The target is a YlbF family regulator from Oceanidesulfovibrio; the sequence shown may be one domain of it.

Target sequence: MPRSNALKTLLEDAARSVRDHETAARVALERGEKSAYLSALVAKCELLEDLPDQIDALPEEDALPGLGRAREAALSMSRRASQALSLESPFFMANLLYPEHYEEGQQNELEVLIDELFS

The binder is a nanobody, a single-domain antibody fragment, numbered here simply from the first residue to the last.

Starting binder sequence: QVQLVESGGGLVQAGGSLRLSCAVSGRQVDYPNHGWFRQAPGKEREFVATIDVLFGFTLYADSVKGRFTISRDTAKNMVFLQMNSLKIEDTALYYCAVNEGPFGGLGYREHHMDYWGQGTQVTVSS

Here is the predicted structure of the unmutated complex.
């Protein structure tokens, strides 16, 4: 059996990588390591900036339900990531994917998208 | 228990300057994010400026950028807001706030703040 959905796998890997970068940022913050902190946040944003291109590189043979919705969301995330990088603002980078009324323990925007498409 | 006390408000003519202070007591400066917010009569409270007290990163609302400067004195557990070129529109009750933040401690939105001061009034006259 091939994997059940290449889009799902791509988005889940991206969501996991986002969380890994955020954890690295939190660890760097706790250790007072400014350069490592910024690098982790930049890596989060660069991952999201590239996400639309990764979606476009998926095998086109698959009839992937939700591909249009996923691409639309990824473009929105990518534009915001590009803006945060351009402003060089760790505040915007850290808060990327977290809506205004986000509460700790809730899913971020990418994780919500995955559940919307594949739950 | 964490307590925040703002001071330095008052009446000032348009174009003038004021410096607000926020003293944090009850805990050390291990809250990485200190911010200033303001509420004009009849309006919702809005973000003004924030500073990361560990690394010194700052963020300003567009309406105050270039006129206001946030700074810190970590040894005294204090944060300051230097307000220059004041406008009538800057008239508001100014609040100091801090957060540990659910993520990175870099919240700049009202709902991210864990503790709030009681506010200090700034009134700008023409």
């Amino acid at each position: 059996m091939p994997r059940s959905n290449a889009l799902k796998t791509l988005l889940e890997d991206a969501a996991r990588s986002v969380r890994d970068h955020e954890t690295a940022a939190r660890v760097a913050l706790e250790r007072g390591e400014k350069s490592a902190y910024l690098s982790a946040l930049v890596a989060k944003c660069e991952l999201l900036e590239d996400l639309p291109d990764q979606i476009d590189a998926l095998p086109e043979e698959d009839a992937l339900p939700g591909l249009g919705r996923a691409r639309e969301a990824a473009l929105s995330m990518s534009r915001r990531a590009s803006q945060a990088l351009s402003l060089e603002s760790p505040f915007f980078m850290a808060n990327l994917l977290y809506p205004e009324h986000y509460e700790e323990g809730q899913q971020n925007e990418l994780e919500v998208l995955i559940d919307e498409l594949f739950s | 228990q964490v307590q925040l006390v703002e001071s330095g408000g008052g009446l000032v003519q348009a174009g003038g300057s004021l410096r607000l202070s926020c003293a944090v007591s009850g805990r050390q400066v291990d809250y990485p994010n200190h911010g200033w917010f303001r509420q004009a009569p009849g309006k919702e409270r809005e973000f003004v400026a924030t500073i990361d007290v560990l690394f010194g990163f700052t963020l300003y609302a567009d309406s105050v950028k270039g006129r206001f400067t946030i700074s810190r004195d970590t040894a005294k557990n204090m944060v300051f807001l230097q307000m220059n070129s004041l406008k009538i529109e800057d008239t508001a009750l100014y609040y100091c706030a801090v957060n540990e933040g659910p993520f990175g401690g870099l919240g700049y939105r009202e709902h991210h703040m864990d503790y709030w001061g009681q506010g200090t009034q700034v009134t700008v006259s023409s």

Everything below, structures and binding changes alike, comes from a computational model judging predicted interfaces, not from laboratory measurement.

## Trial 1: L59N with L106N

The first design carries two swaps: L59N in CDR2 and L106N in CDR3. Each replaces a greasy leucine with a polar asparagine. Does the L59N, L106N variant hold on to the target more tightly?

Result: Seemingly not; its predicted grip loosens, and the starting binder remains the working design. There, Leu59 lies against the target's Phe91 and Phe92. Leu106 sits among Tyr37, Pro90, Phe91 and Ala94, and its backbone hydrogen-bonds to Asn95. The model cannot place either asparagine reliably. A likely reason is that polar side chains suit this greasy surface poorly, though the pair doesn't show which swap matters more.

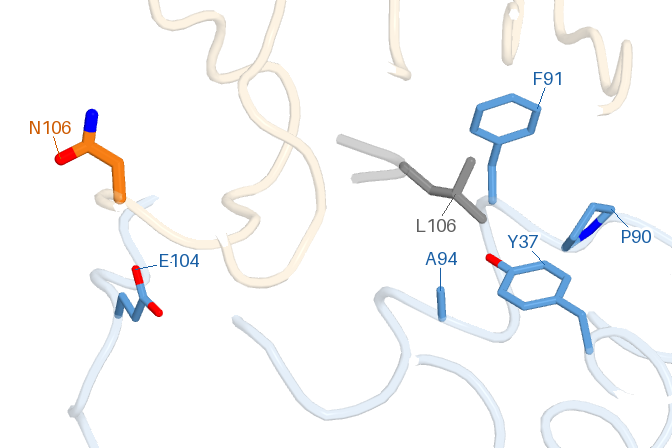
Close-up of L106N, with the new side chain orange, the old one gray and target residues Tyr37, Pro90, Phe91, Ala94 and Glu104 blue; the variant is laid onto the earlier design's pose. The close-ups each come from a single predicted structure, whose polar contacts are dashed; the description keeps to bonds found in a majority of the models.

## Trial 2: D52G with F55L

Both swaps here fall in CDR2. D52G removes a charged side chain, and F55L exchanges an aromatic ring for a smaller, still greasy group. If D52G and F55L were made, would you call the result a stronger or weaker binder?

Result: Weaker, by prediction, so the working design is unchanged. Its Asp52 only grazes the target's Phe91, while Phe55 is surrounded by Leu29, Gly32, Glu33, Lys34 and Tyr37. Neither new residue gets a dependable position from the model. Losing the phenylalanine ring may be the costlier change, since Asp52 had little contact to lose, but the two swaps were not separated.

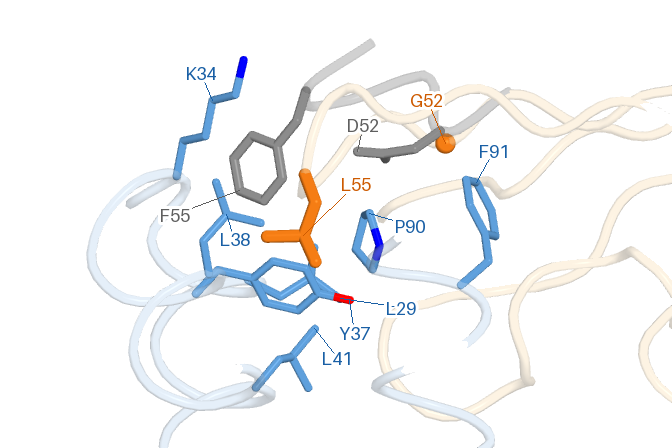
Close-up of F55L and D52G near target residues Leu29, Lys34, Tyr37, Leu38, Leu41, Pro90 and Phe91, with the variant laid onto the earlier design's pose.

## Trial 3: H111Q with H112S

This design alters two neighboring histidines late in CDR3, through H111Q and H112S. What verdict would you give the pair for binding the target?

Result: Unfavourable; predicted binding goes down, and both histidines stay. In the working design, His111 rests against the target's His101 and hydrogen-bonds to it, while His112 has only slight contact with Asn95 and Glu100. The replacements have no trustworthy placement. Glutamine can still form hydrogen bonds but lacks histidine's aromatic ring, which may be part of the loss. The contribution of H112S stays unknown.

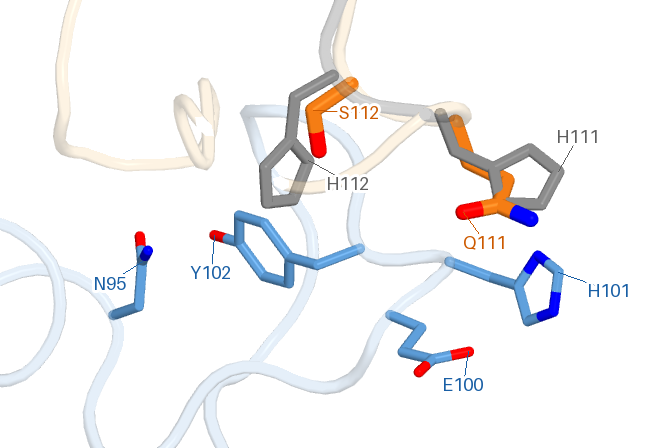
Close-up of H111Q and H112S near target residues Asn95, Glu100, His101 and Tyr102.

## Trial 4: F55D with H112R

Position 55 in CDR2 returns, now with F55D, which puts a negative charge where a ring was. It comes with H112R in CDR3, which brings in a positive charge. Would you keep this variant or drop it?

Result: Drop it; predicted binding suffers, and the working design stands. Phe55 there nestles against the target's Leu29, Gly32, Glu33, Lys34 and Tyr37. His112 only brushes Asn95 and Glu100. The model settles on no clear position for either new residue. A small charged aspartate is probably a poor stand-in for a large greasy ring, but some of the loss could belong to H112R.

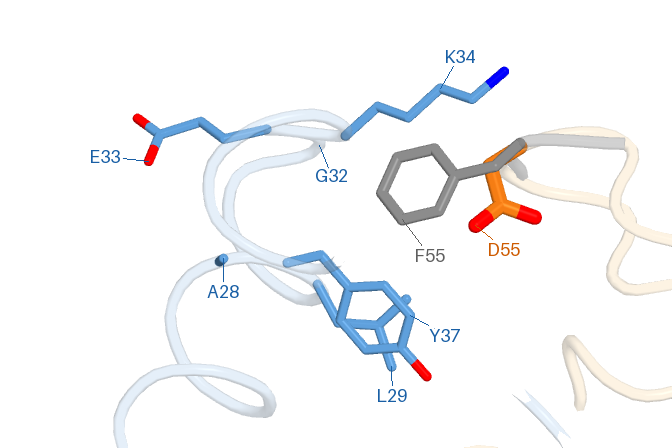
Close-up of F55D near target residues Ala28, Leu29, Gly32, Glu33, Lys34 and Tyr37, with the variant laid onto the earlier design's pose.

## Trial 5: Y108S

Here a single swap in CDR3, Y108S, trades a large aromatic residue for a small polar one. Predict the direction in which Y108S shifts affinity for the target.

Result: Downward; affinity likely drops, and Tyr108 is retained. Its side chain covers the target's Phe91, Phe92 and Asn95 in the working design. Serine has no confident placement in the model. With only one swap, the predicted loss belongs to this position, and the likely reason is that serine is too small to replace the ring beside two phenylalanines.

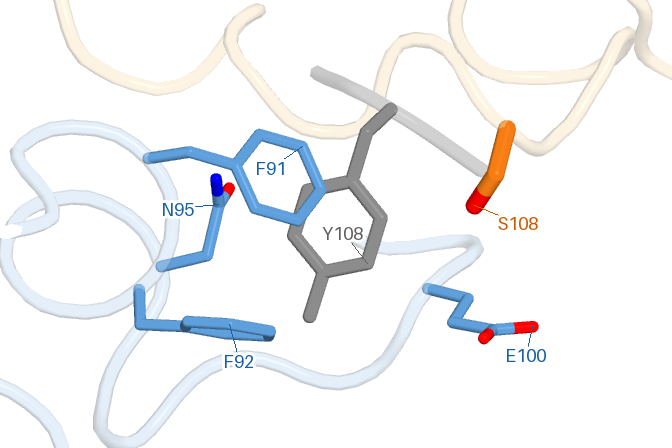
Close-up of Y108S near target residues Phe91, Phe92, Asn95 and Glu100.

## Trial 6: G104L

Another lone swap, G104L, gives a CDR3 glycine a greasy side chain. Does the G104L variant hold on to the target more tightly?

Result: Seemingly yes, and by a large predicted margin. G104L is carried forward, and the design containing it becomes the working design. Gly104 merely skims the target's Leu29 and Tyr37. Leu104 instead lies against Arg26 and Ala94, and its backbone hydrogen-bonds to Tyr37. The neighboring Phe103 gives up its contact with Ala94, so the gain has a small cost. The added greasy surface plausibly accounts for much of the improvement.

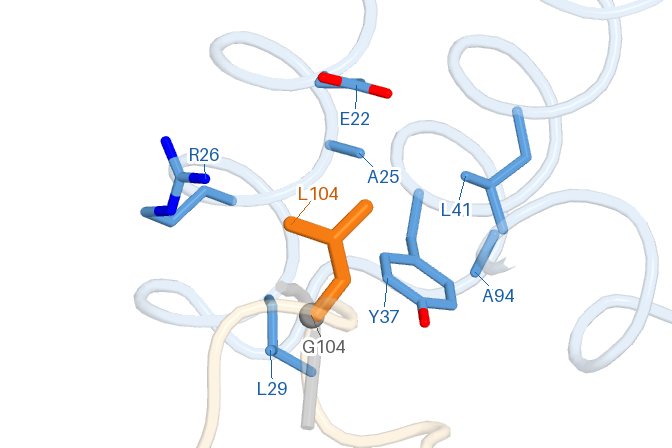
Close-up of G104L near target residues Glu22, Ala25, Arg26, Leu29, Tyr37, Leu41 and Ala94.

## Trial 7: F55I with F57Y

Two CDR2 phenylalanines change together. F55I removes a ring but stays greasy, while F57Y keeps the ring and adds a polar hydroxyl. If both were made, would you call the result a stronger or weaker binder?

Result: Weaker, by a large predicted margin, so both phenylalanines stay. Phe55 touches the target's Leu29, Gly32, Glu33, Lys34 and Tyr37; Phe57 sits against Lys34, Tyr37, Leu38, Pro90 and Phe91. Neither replacement is confidently placed. Isoleucine's missing ring is one possible reason, but the design cannot say how much of the fall comes from F57Y.

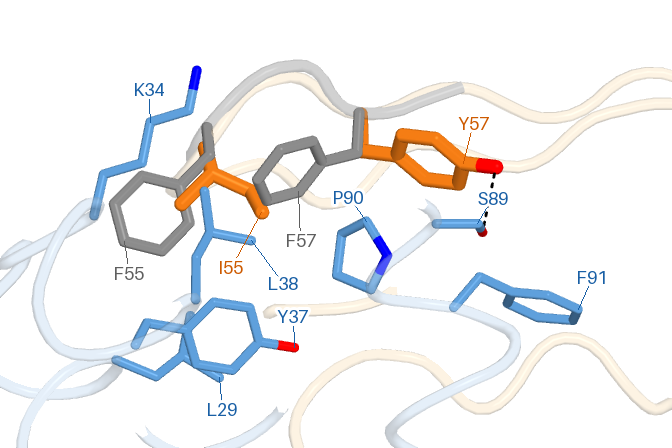
Close-up of F57Y and F55I near target residues Leu29, Lys34, Tyr37, Leu38, Ser89, Pro90 and Phe91.

## Trial 8: G105R with G107V

Two CDR3 glycines gain side chains: G105R adds a long positive one, G107V a compact greasy one. What verdict would you give the pair for binding the target?

Result: Unfavourable; predicted binding goes down sharply, and the glycines remain. Their contacts in the working design are slight, Gly105 with the target's Leu29 and Gly107 with Asn95. The model finds no firm position for the new residues. So little contact cannot explain so large a drop. Added bulk in the loop may be to blame, but the pair leaves open which swap does the harm.

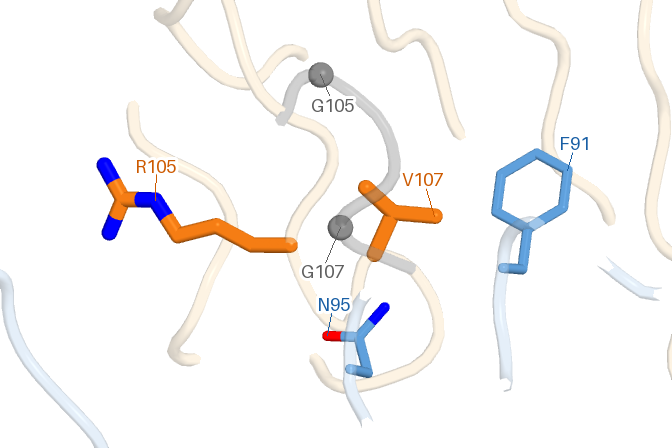
Close-up of G105R and G107V near target residues Phe91 and Asn95, with the variant laid onto the earlier design's pose.

## Trial 9: G105R with R109N

G105R appears again in CDR3, this time beside R109N, which shortens a positive side chain to a neutral one. Would you keep this variant or drop it?

Result: Drop it; predicted binding suffers badly, and the working design is unchanged. Arg105 makes only light contact with the target's Asn95, Tyr102 and Glu104. Asn109 still lies against Glu100, as Arg109 does, and its side chain gains a hydrogen bond to that residue's backbone. Meanwhile Phe103 leaves Asn95, Tyr98 and Tyr102 for Glu104. Losing arginine's positive charge near Glu100 may hurt, though two swaps are mixed here.

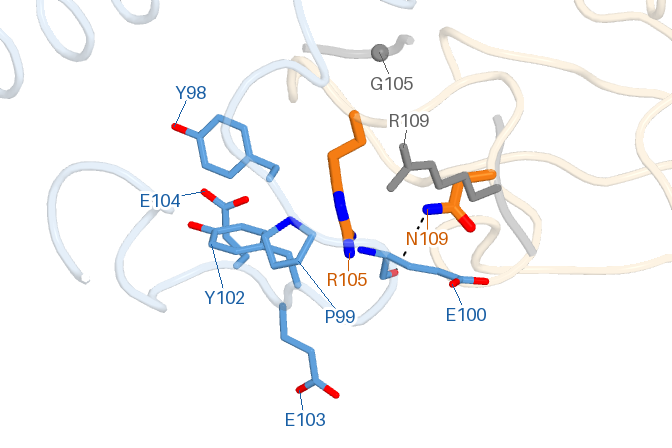
Close-up of R109N and G105R near target residues Tyr98, Pro99, Glu100, Tyr102, Glu103 and Glu104.

## Trial 10: R109N

Now R109N is made alone in CDR3. Predict the direction in which it shifts affinity for the target.

Result: Downward; affinity likely drops by a large margin, and Arg109 stays. Asparagine's side chain hydrogen-bonds to the backbone of the target's Glu100, but the packing that Arg109 had there is gone. Tyr108 gains a hydrogen bond to Asn95, while Phe103 loses contact with Asn95, and Leu104 loses both its contact with Arg26 and its backbone hydrogen bond to Tyr37. This swap is harmful by itself in the model, plausibly because asparagine is shorter and lacks the charge that suits Glu100.

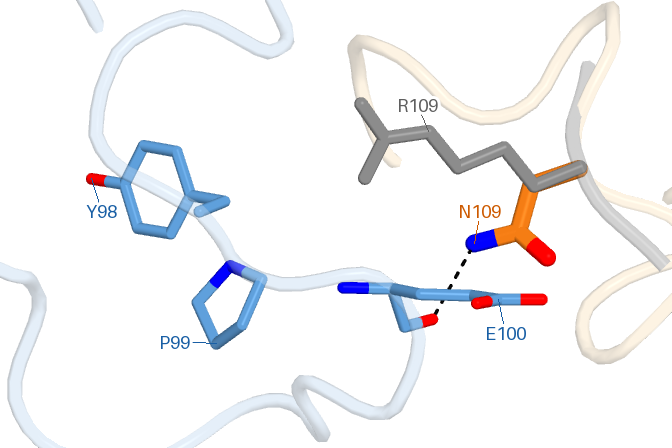
Close-up of R109N near target residues Tyr98, Pro99 and Glu100.

## Trial 11: D52L with L106G

D52L places a greasy side chain in CDR2, while L106G strips one from CDR3. Does the D52L, L106G variant hold on to the target more tightly?

Result: Seemingly yes; the predicted gain is plain, and both swaps are carried into the new working design. Asp52 has no steady contact, whereas Leu52 rests against the target's Tyr37 and Phe91. Gly106 keeps only a trace of contact with Phe91, giving up Leu106's packing and its backbone hydrogen bond to Asn95. Phe55 gains a backbone hydrogen bond to Lys34, and Phe57 loses Leu38. Leucine's greasy character probably suits Tyr37 and Phe91 better than a charge, but the pair prevents a firm assignment.

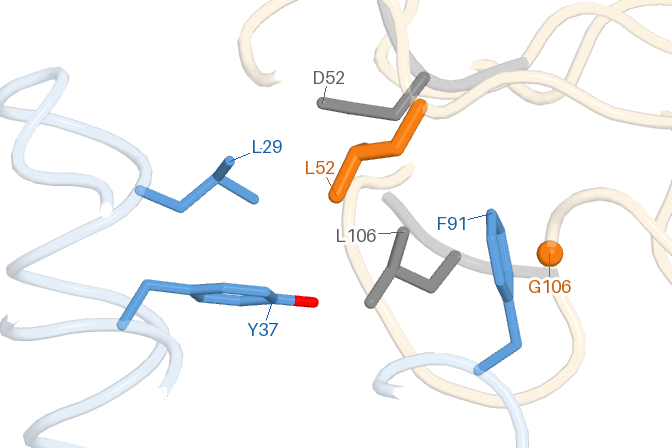
Close-up of L106G and D52L near target residues Leu29, Tyr37 and Phe91, with the old binder laid onto the new pose.

## Trial 12: F55W with H111D

F55W puts a larger aromatic residue into CDR2, and H111D puts a negative charge into CDR3. If both were made, would you call the result a stronger or weaker binder?

Result: Weaker, and predicted to be far weaker, so neither swap is kept. Trp55 touches the same target residues as Phe55, namely Leu29, Gly32, Glu33, Lys34 and Tyr37, but the backbone hydrogen bond to Lys34 disappears. Asp111 hydrogen-bonds to both the side chain and backbone of His101, yet loses Glu100. Phe57 exchanges Tyr37 for Leu38. Aspartate's negative charge may sit badly near Glu100, but the contacts cannot divide the loss between the two swaps.

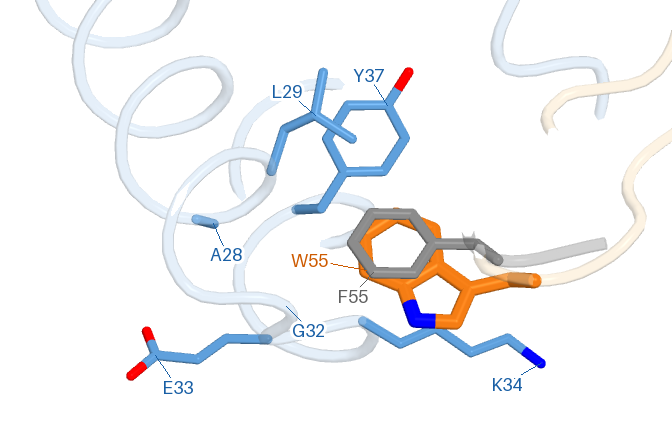
Close-up of F55W near target residues Ala28, Leu29, Gly32, Glu33, Lys34 and Tyr37.

## Trial 13: G105R

G105R is now tested alone, in a CDR3 that already carries Leu104 and Gly106. What verdict would you give it for binding the target?

Result: Neutral; predicted binding is flat, and the working design keeps Gly105. The glycine's backbone hydrogen bond to the target's Asn95 is lost. Arg105 gains a salt bridge with Glu22, a hydrogen bond to Tyr98 and packing against Tyr98 and Tyr102, but it also sits near the like-charged Arg19 and Arg26. Leu104 additionally reaches Ala25. Attraction and repulsion may roughly cancel.

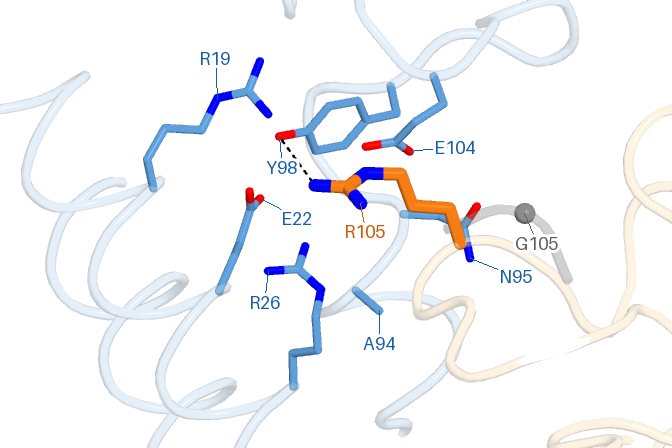
Close-up of G105R near target residues Arg19, Glu22, Arg26, Ala94, Asn95, Tyr98 and Glu104.

## Trial 14: F55M

Position 55 in CDR2 is tested by itself with F55M, a flexible, greasy side chain without a ring. Would you keep the variant or drop it?

Result: Drop it; predicted binding suffers, and Phe55 remains. Met55 keeps every listed contact: Leu29, Gly32, Glu33, Lys34 and Tyr37 on the target, plus the backbone hydrogen bond to Lys34. Elsewhere, Pro102 gains a backbone hydrogen bond to Arg26, and His111 loses Glu100. The contacts therefore explain little. The missing aromatic ring is a reasonable suspect, not a demonstrated cause.

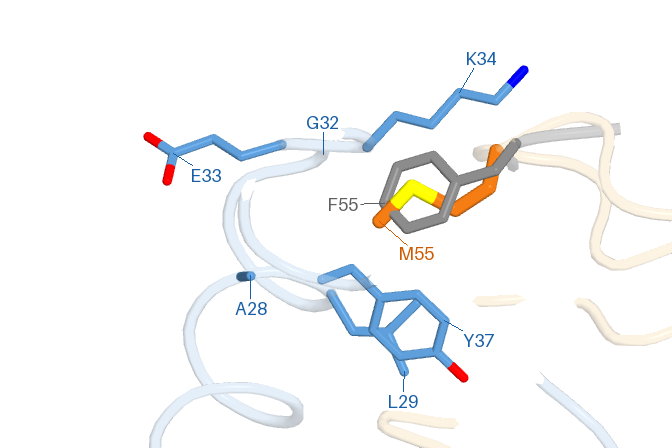
Close-up of F55M near target residues Ala28, Leu29, Gly32, Glu33, Lys34 and Tyr37.

## Trial 15: Y108K

Tyr108 in CDR3 is revisited with Y108K, which replaces the ring with a long, positively charged chain. Predict the direction in which Y108K shifts affinity for the target.

Result: Downward; affinity likely drops, and the tyrosine stays. Tyr108 lies against the target's Phe91, Phe92 and Asn95, while Lys108 retains only faint contact with Phe92 and Asn95. Phe57 gains Leu38 and Leu104 gains Ala25, but His111 loses Glu100. Like serine before it, lysine offers no aromatic ring for this phenylalanine-rich surface, a likely reason for the loss.

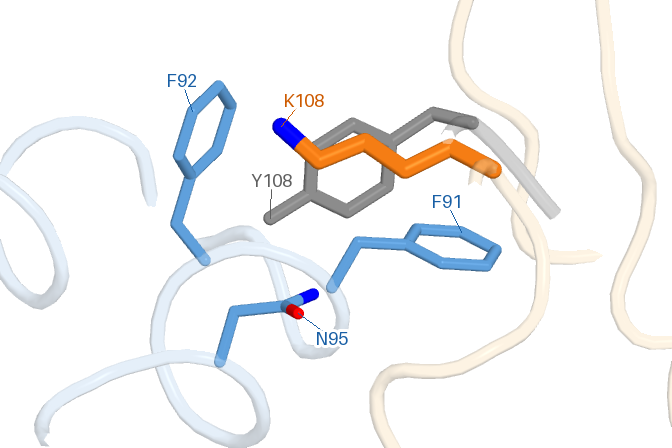
Close-up of Y108K near target residues Phe91, Phe92 and Asn95.

## Trial 16: D30N with Y31G

Attention moves to CDR1, where D30N removes a charge and Y31G removes a large side chain. Does the D30N, Y31G variant hold on to the target more tightly?

Result: Seemingly yes; the predicted improvement is plain, and both swaps join the working design. Neither position has steady contact with the target before or after. Elsewhere, Pro102 reaches Glu104 and Leu104 reaches Ala25, while His111 leaves Glu100. These small shifts don't clearly explain the gain, and the separate effects of the swaps are unknown.

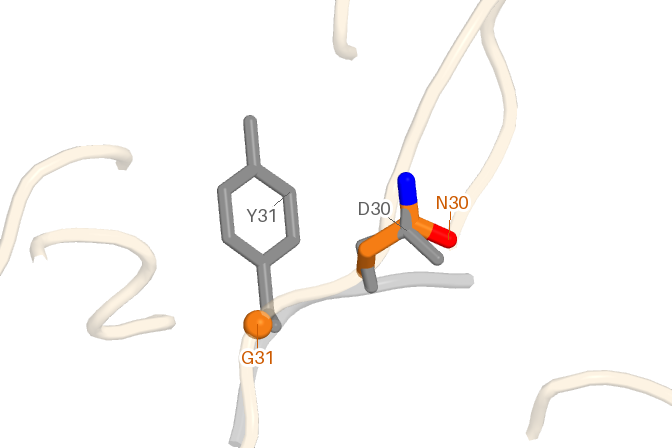
Close-up of D30N and Y31G, where no target residue is close enough to be drawn.

## Trial 17: F55L with F57G

F55L returns in CDR2, joined by F57G, which removes a side chain altogether. If both were made, would you call the result a stronger or weaker binder?

Result: Weaker, by a large predicted margin, so the working design keeps both phenylalanines. Phe55 contacts the target's Leu29, Gly32, Glu33, Lys34 and Tyr37, with a backbone hydrogen bond to Lys34. Phe57 covers Lys34, Tyr37, Pro90 and Phe91. Neither substitute is placed with confidence. Losing two rings' worth of greasy surface is a likely reason, though the shares cannot be separated.

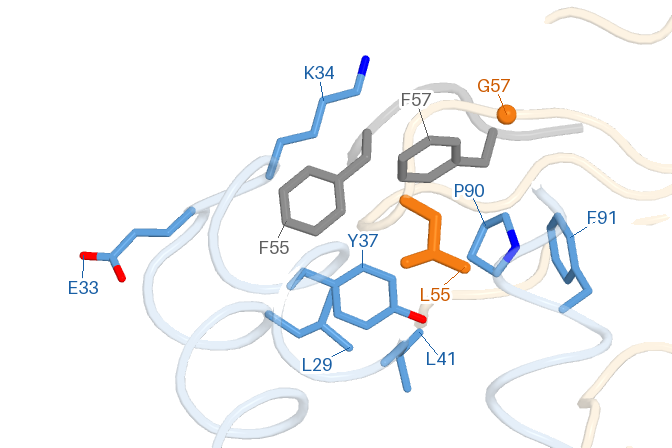
Close-up of F55L and F57G near target residues Leu29, Glu33, Lys34, Tyr37, Leu41, Pro90 and Phe91, with the variant laid onto the earlier design's pose.

## The best design overall

The best design is the one reached with D30N and Y31G, which also carries G104L, D52L and L106G. It is predicted to bind far better than the starting binder.

Best binder sequence: QVQLVESGGGLVQAGGSLRLSCAVSGRQVNGPNHGWFRQAPGKEREFVATILVLFGFTLYADSVKGRFTISRDTAKNMVFLQMNSLKIEDTALYYCAVNEGPFLGGGYREHHMDYWGQGTQVTVSS

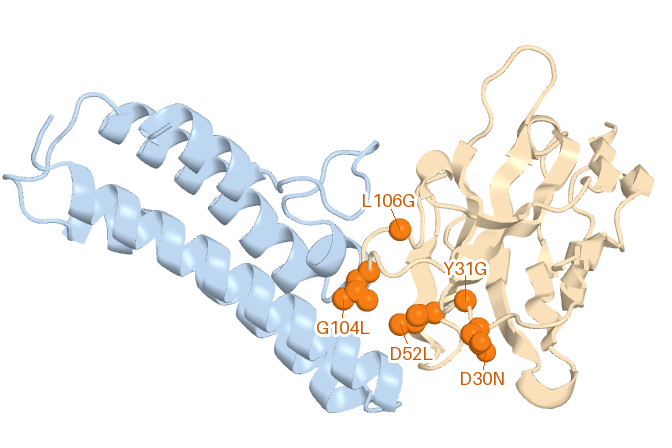
The whole final complex, with the target pale blue, the binder pale orange and the side chains that differ from the start shown as orange spheres.

## What this target wants from a binder

The predictions favor a greasy, ring-rich CDR2 against the target's Leu29, Lys34, Tyr37, Pro90 and Phe91. Position 55 is best left as phenylalanine: every replacement tried came with a loss, although only methionine was tested alone. Phe57 also looks worth keeping, but it changed only alongside Phe55. Leu52 appears helpful, with the caution that it arrived together with L106G.

In CDR3, the predictions favor leucine at 104, the clearest single gain, and tyrosine at 108, where both serine and lysine lost ground alone. Arg109 deserves protection: asparagine alone brought a large predicted loss, and the best design's arginine side chain hydrogen-bonds to Asn95 and to the backbones of Tyr98 and Pro99. His111 and His112 are safer unchanged, though they were never tested singly. Glycine is acceptable at 106, at least beside Leu52, and arginine at 105 was neutral in that later setting.

What to avoid is small, polar or charged side chains where rings meet the target's greasy surface. Matching the old contacts is not enough, as F55M shows, and swaps away from the interface can matter too, as in CDR1, for reasons the contacts leave open.